The surface this binder covers is mostly loop: the N-terminal stretch of the target and a second segment near the middle of its chain. The target is the bacillithiol system redox-active protein YtxJ from Crocinitomicaceae, and the sequence may be one domain of it.

Target sequence: MGFFSRSAAEVFPWEALTSEAQLQDVLNNDEEVVFIFKHSTRCNISSMAKSRFEREWKTPDFPFRLLYLDLLNYRSVSGKIEELTGVQHESPQLIVVKNGTVKYHKSHNAISAQESIEAVIN

The starting design, a helical minibinder of 70 residues: QSEAIREFERIAAELDRRIERGELSEEEGIRELVRIARRFTLEELREILRYADIGLNAQYVLYRFIKENQ

In silico complex, binder last:
């Protein structure tokens, strides 16, 4: 239970994505890589994918934002993501954007934190 | 695996023990970890950040340190 050690109670630095205006602001920011995790809170597969992402995540050495979208409560935001990125909606889904370009998208059990970071670097 | 990774992990674990015993506050632990980070090259710190078994508090210290020093 150490302050610097990894623990099960560790708070993960998700920012809630709750509006289309917020989405537009984040995607217009060319200084940060944006990780958007779309999650359905009523789905065990979605919850397991989110937990696995959290366990696998290592903080990269480039600037980033980690955004969490609650698909049950913010369907319009999900539609806007598809409109702006061209990535067909799936659930759960991780989409990573750098400088207006989608660098990675995967869904369900294919979501990998390590692969998403590597896709930005290459 | 690398010596830098193992050394950093040992240091972080020792700081945790001192915090748990009340010898350091969390804030003092952060300041000490920043001081220790200066002893590593940026290349070593990037390796530590990517591969070391450390929690988010330590990761944020390293992330900020690397960003401010490159």
């Amino acid at each position: 239970m150490g302050f610097f050690s990894r623990s099960a109670a560790e708070v993960f630095p998700w920012e809630a994505l709750t509006s289309e205006a917020q989405l537009q602001d984040v995607l217009n920011n060319d200084e940060e890589v944006v990780f958007i995790f779309k999650h359905s809170t009523r789905c065990n597969i979605s919850s397991m994918a989110k937990s696995r992402f959290e366990r696998e995540w290592k903080t990269p050495d480039f600037p980033f934002r980690l955004l969490y979208l609650d698909l049950l409560n913010y369907r319009s935001v999900s539609g806007k993501i598809e409109e702006l990125t061209g990535v067909q909606h799936e659930s759960p889904q991780l989409i990573v954007v750098k400088n207006g370009t989608v660098k990675y998208h995967k869904s369900h059990n294919a979501i990998s934190a390590q692969e998403s970071i590597e896709a930005v670097i290459n | 695996q690398s010596e830098a990774i193992r050394e950093f992990e040992r240091i972080a674990a020792e700081l945790d023990r001192r915090i748990e015993r009340g010898e350091l506050s969390e804030e003092e632990g952060i300041r000490e970890l920043v001081r220790i980070a200066r002893r590593f090259t940026l290349e070593e710190l990037r390796e530590i950040l990517r591969y070391a078994d450390i929690g988010l508090n330590a990761q944020y210290v390293l992330y900020r340190f690397i960003k401010e020093n490159q």

Every structure here, and every judgment of whether binding rises, falls or holds, is computed rather than measured. Each trial mutates the template, the best design so far. The first template has no reliably placed position on the target.

Trial 1 combines A to V at position 12 and L to D at position 15, both in helix 1, with Y to A at position 63 in helix 4. Predicted verdict: an equivalent binder. Neither design docks convincingly, so the tie says little about these positions.

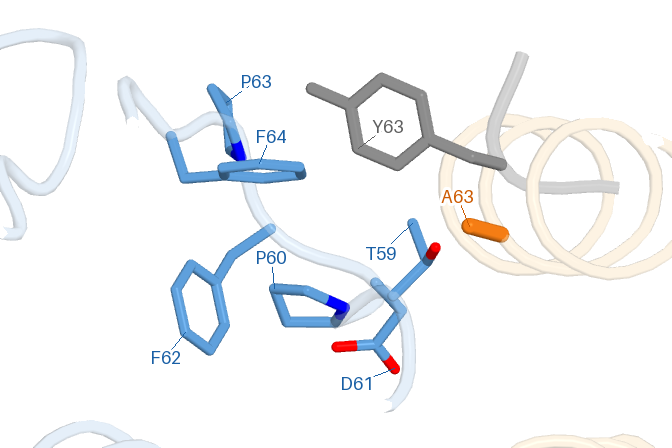
Position 63, Y to A, near target residues T59 to F64, with the old side chain gray, the new one orange and the target blue. Dashes in these pictures mark polar contacts in a single prediction; the discussion ignores those that don't recur across predictions.

Trial 2 makes E to D at position 43, in helix 3. Neither template nor variant is predicted to bind better. The shorter side chain keeps its charge, and the binder still has no settled pose.

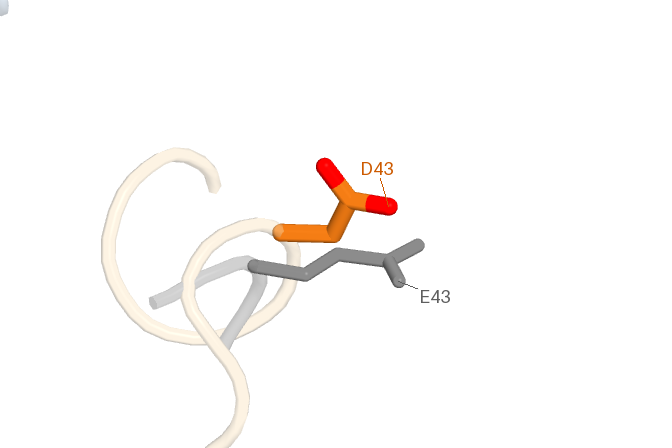
Position 43, E to D, with no target residue close enough to draw.

Trial 3 considers Q to M at position 59, in helix 4. Predicted affinity rises. A defined pose appears, with the methionine against target N44 and M48, plausibly because a flexible nonpolar side chain suits that patch. This variant becomes the template.

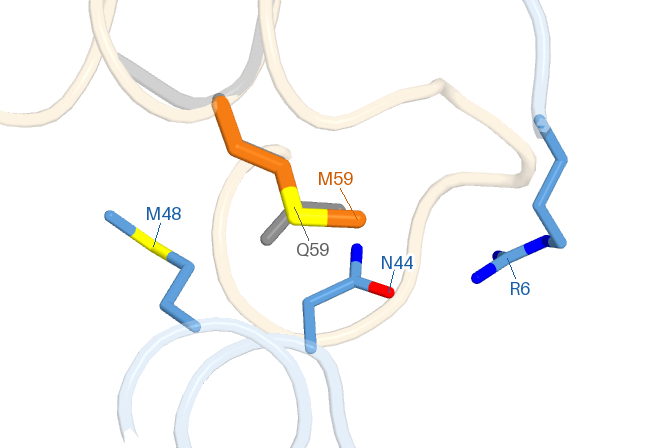
Position 59, Q to M, near target R6, N44 and M48, with the old binder laid onto the new pose.

Trial 4 makes E to R at position 7, E to R at position 26 and M to Q at position 59. The model gives impaired binding. Position 7 had no stable contact, binder E26 lay against target F3, and binder M59 against target N44 and M48. The pose now becomes uncertain. Losing the methionine is a possible cause, but it is not isolated.

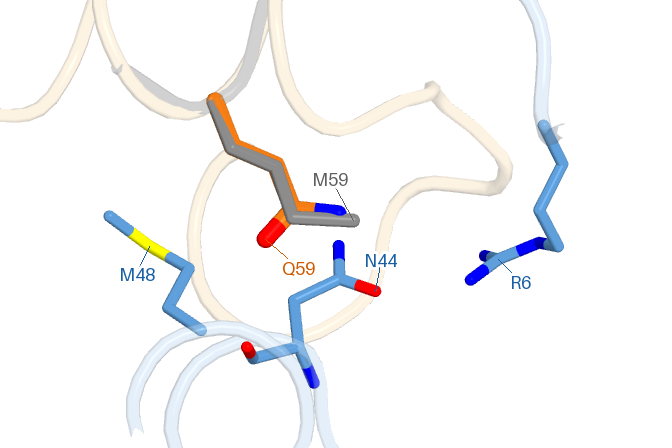
Position 59, M to Q, near target R6, N44 and M48, with the variant laid onto the earlier pose.

Trial 5 takes E to R at position 26, in helix 2, alone. The predicted verdict is an equivalent binder, and the template stays. Either side chain rests on target F3, though binder N57 loses contact with target F4. This charge reversal by itself does not account for trial 4.

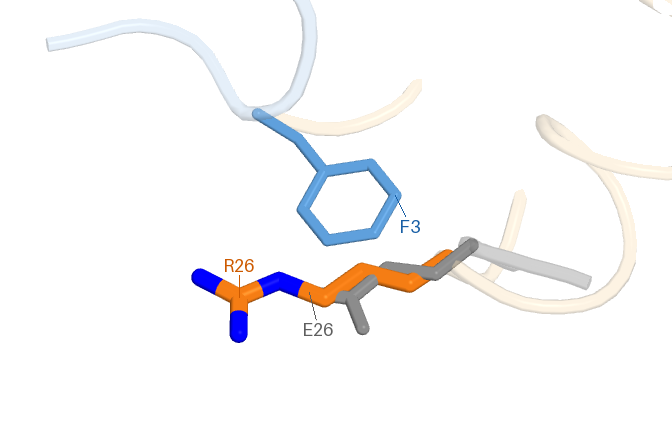
Position 26, E to R, beside target F3.

Trial 6 makes three mutations in helix 4: M to Q at position 59, K to R at position 67 and E to A at position 68. The variant is predicted to be the better binder and becomes the template. The pose shifts, taking helix 3 from target N44 and I45 to target K58 and D61. Binder Q59 trades the methionine's contacts for packing on target K58 and T59 and hydrogen bonds to T59. Position 67, previously unengaged, now bonds to the backbone of target D61 and lies against F62 and P63, while position 68 still has no stable contact. The starting design also had glutamine at 59, so its usefulness seems to depend on one or both of the other mutations.

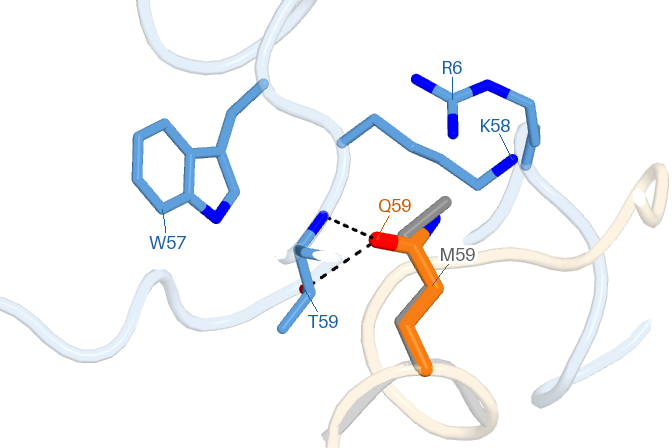
Position 59, M to Q, near target R6, W57, K58 and T59, with the old binder laid onto the new pose.

Trial 7 considers Y to F at position 60, in helix 4. Predicted affinity is raised, and the mutation is carried forward. The tyrosine touched target P13; the phenylalanine also reaches target F64 and L66, although binder Q59 lets go of target K58. Without its hydroxyl, the ring probably settles more easily among these nonpolar residues.

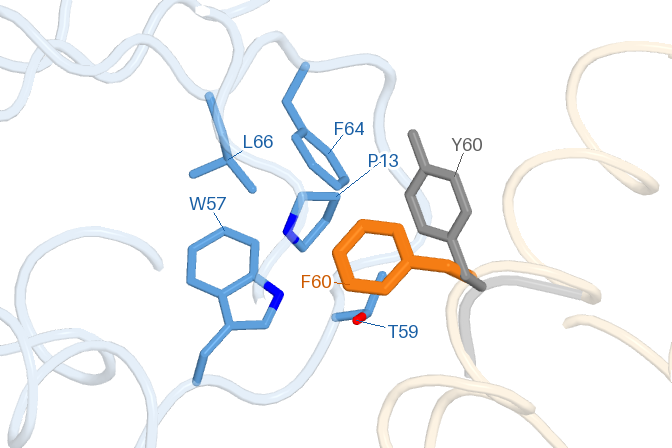
Position 60, Y to F, among target P13, W57, T59, F64 and L66.

Trial 8 makes E to R at position 26 on this newer template. Modelled binding is essentially unaltered, and the glutamate stays. Both residues again lean on target F3, a contact that appears indifferent to charge.

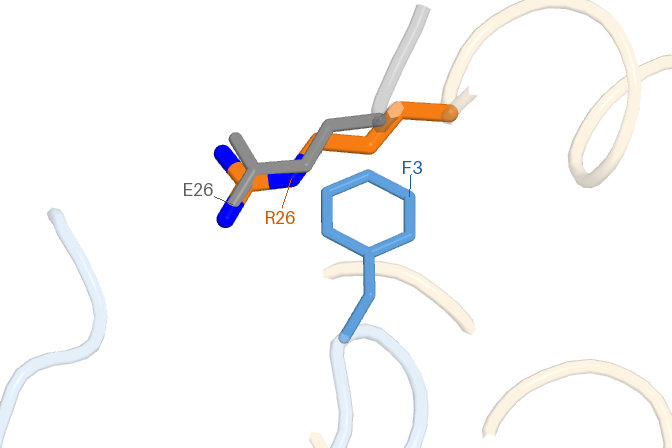
Position 26, E to R, next to target F3.

Trial 9 combines I to V at position 30 in helix 2, R to F at position 50 in helix 3, and A to V at position 52 in the following loop. Predicted verdict: a severely impaired binder. The shorter residue at 30 keeps target F3 but loses F4. Position 50 still only grazes target K58, and the backbone at 52 still bonds to it, while binder L49 loses target T59. Thinner packing may contribute, but no single mutation can be blamed.

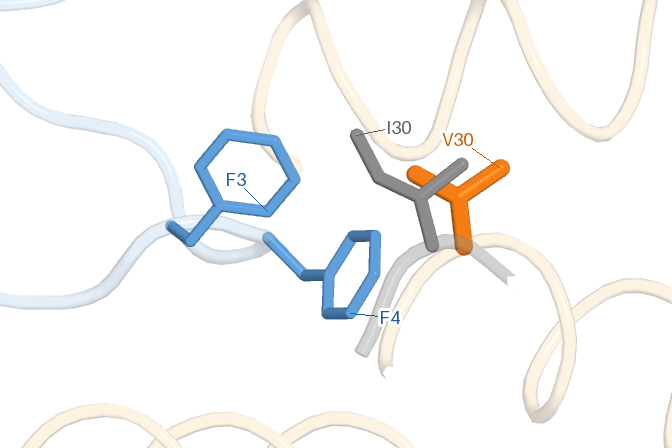
Position 30, I to V, beside target F3 and F4.

Trial 10 makes L to Y at position 49, L to Y at position 56 and R to K at position 67. The template is predicted to be the better binder by far. In it, binder L49 lies on target T59 and D61, binder L56 on target E10 and F12, and binder R67 touches target P63 and forms a salt bridge with target E32. The variant has no dependable pose. Bulky tyrosines may crowd the interface, or lysine may replace arginine poorly.

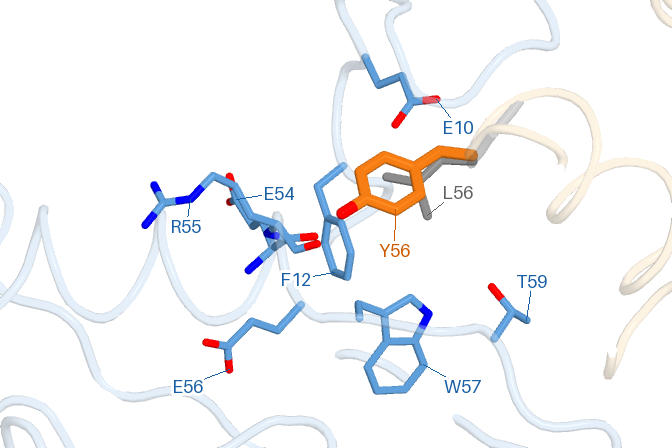
Position 56, L to Y, near target E10, F12, E54 and W57, with the variant laid onto the earlier pose.

Trial 11 considers A to I at position 12, in helix 1. Predicted affinity is about the same. Isoleucine turns a glancing touch on target F4 into real packing, and binder D16 gains a hydrogen bond to target S5, but the added contact is not enough to replace the template.

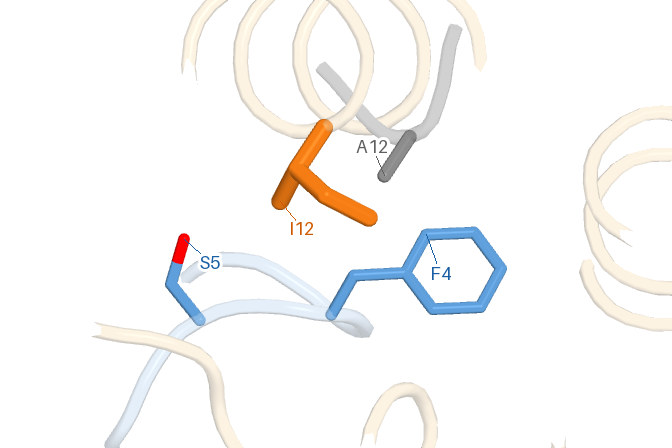
Position 12, A to I, beside target F4 and S5.

Trial 12 makes D to E at position 16, in helix 1. The model shows no real change in binding, so aspartate stays. Aspartate bonds to the backbone of target F3 and F4; the longer glutamate bonds to F4 and S5 instead and keeps packing only on G2. Elsewhere, binder E26 gains a salt bridge with target R6 but nears the like charge of E10, and binder F60 loses target F64. Gains and losses seem to cancel.

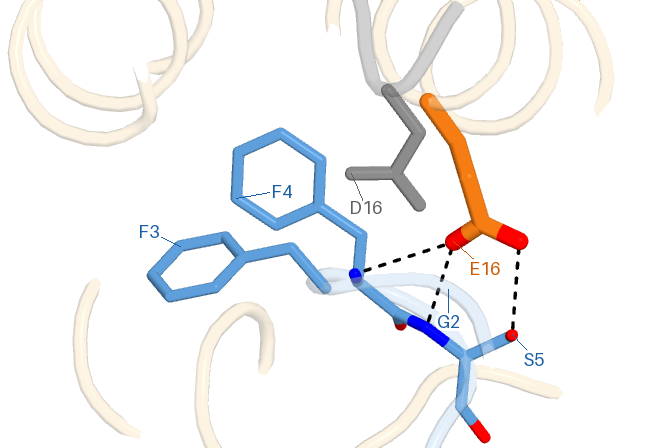
Position 16, D to E, along target G2 to S5.

Trial 13 makes L to F at position 56, in helix 4. The predicted verdict is an impaired binder. Both residues pack on target E10 and F12 and bond to E10 through their own backbone, so the contacts do not explain the loss.

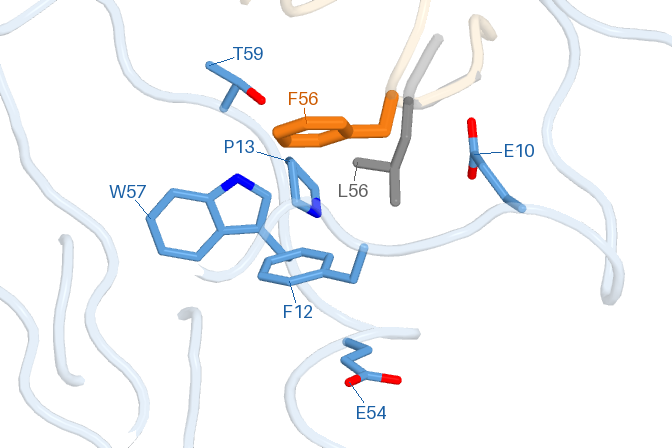
Position 56, L to F, near target E10, F12, P13 and W57.

Trial 14 makes N to F at position 57, in helix 4. Of the two, the template is predicted to bind far better. Asparagine packs on target F3 and F4 and hydrogen-bonds to the backbone of F3. Phenylalanine keeps the packing and adds target V11 but cannot make that bond, and binder L56 slips off target E10. A small polar anchor seems more valuable here than extra nonpolar surface.

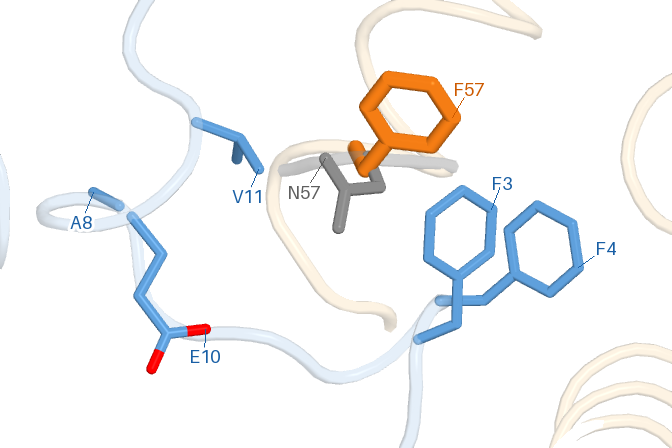
Position 57, N to F, near target F3, F4, A8, E10 and V11.

Trial 15 considers L to M at position 56. Predicted affinity is lowered. Methionine keeps leucine's contacts and adds target P13 and W57, so lost contact is not the explanation. Together with the aromatic variants, this suggests that leucine's compact, branched shape fits best.

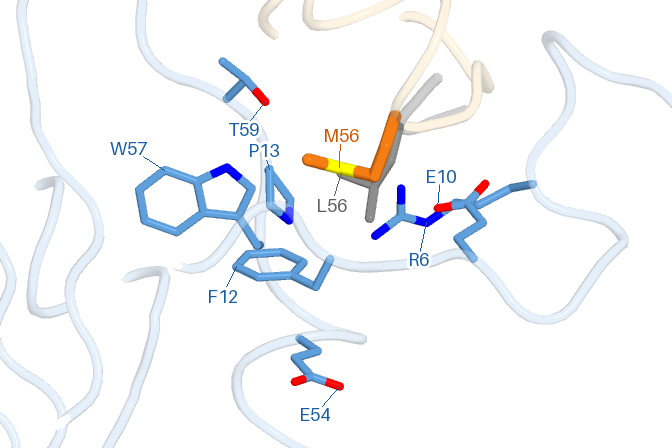
Position 56, L to M, near target R6, E10, F12, P13 and W57.

Trial 16 combines D to E at position 16, L to A at position 49 and Y to F at position 63. The model gives badly impaired binding, with no clear pose. Alanine removes most of the side chain that rested on target T59 and D61. Phenylalanine lacks the hydroxyl with which binder Y63, lying on target T59, P63 and F64, bonds to the F64 backbone. Glutamate at 16 was tolerated alone, so suspicion falls on the other two or on the combination.

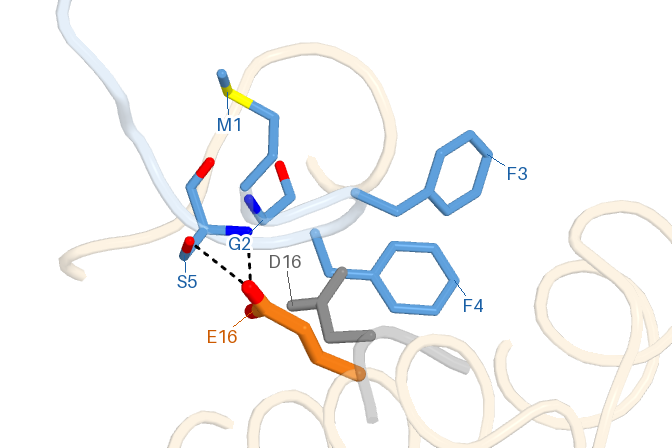
Position 16, D to E, near target M1 to S5, with the mutated side chain in close-up.

Trial 17 makes L to V at position 45, in helix 3. Predicted verdict: an improved binder, which becomes the template. Neither residue has a lasting contact with the target, so the effect may be indirect, perhaps through the packing of the binder's own helices.

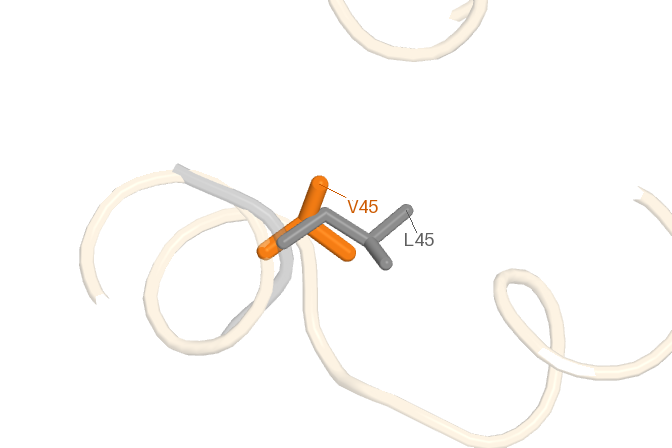
Position 45, L to V, with no target residue near enough to show.

Trial 18 combines A to I at position 12, A to G at position 13 and E to R at position 26. The variant is predicted to bind better, and all three are kept. Binder I12 packs on target F4, which alanine only brushed, and binder I19 joins it there. Position 13 has no stable contact either way. Binder R26 stays on target F3 and gains a salt bridge with target E10, though it nears the positive R6. The backbone of binder L56 switches its bond from target E10 to R6, and binder A52 loses its bond to target K58. The mutations at 12 and 26 were each neutral on earlier templates and the glycine is untested alone, so the credit stays with the set.

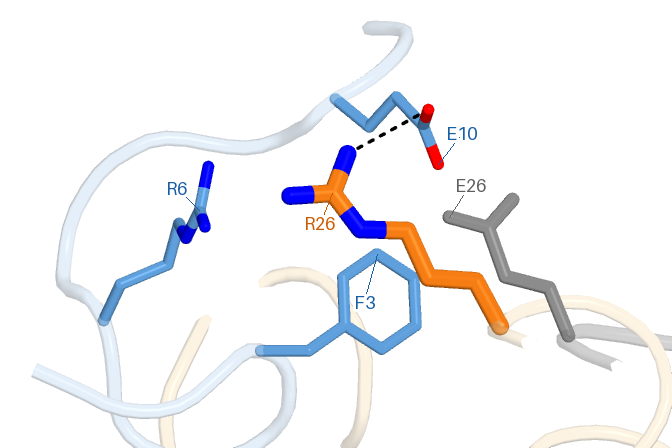
Position 26, E to R, among target F3, R6 and E10.

This last variant is the best design overall, with a confidently modelled interface and far better predicted binding than the start.

Final sequence: QSEAIREFERIIGELDRRIERGELSREEGIRELVRIARRFTLEEVREILRYADIGLNAQFVLYRFIRANQ

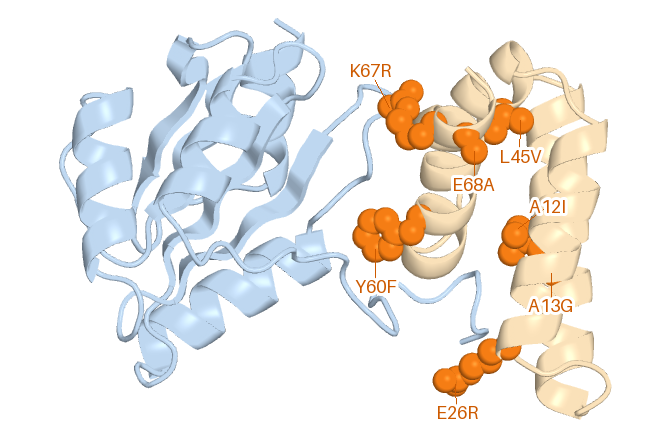
The whole final complex, with the target pale blue, the binder pale orange and side chains that differ from the start as orange spheres.

The predictions favor a binder that holds both stretches of this target with nonpolar packing and hydrogen bonds to exposed backbone. Target F3 and F4 are cradled by aliphatic side chains at binder positions 12, 15, 19, 30 and 33. The backbone around them takes hydrogen bonds from an acid at binder position 16, a small amide at 57, and the main chain at 55 and 56. Position 26 tolerates either charge.

Along helix 4, the predictions favor leucine at 56 and phenylalanine at 60, which together cover target S7 to A9, F12, P13 and W57. Binder Q59, Y63 and R67 supply hydrogen bonds to the target loop from T59 to F64, with binder L49 packed alongside. Valine is preferred to leucine at 45, away from the interface.

The changes to avoid are phenylalanine or methionine at 56, a ring at 57 and a hydroxyl on the ring at 60. Mutations at 30, 49, 50, 52 and 63, and a return to lysine at 67, also call for caution, though they lower predicted binding only in combinations that leave their separate effects unknown.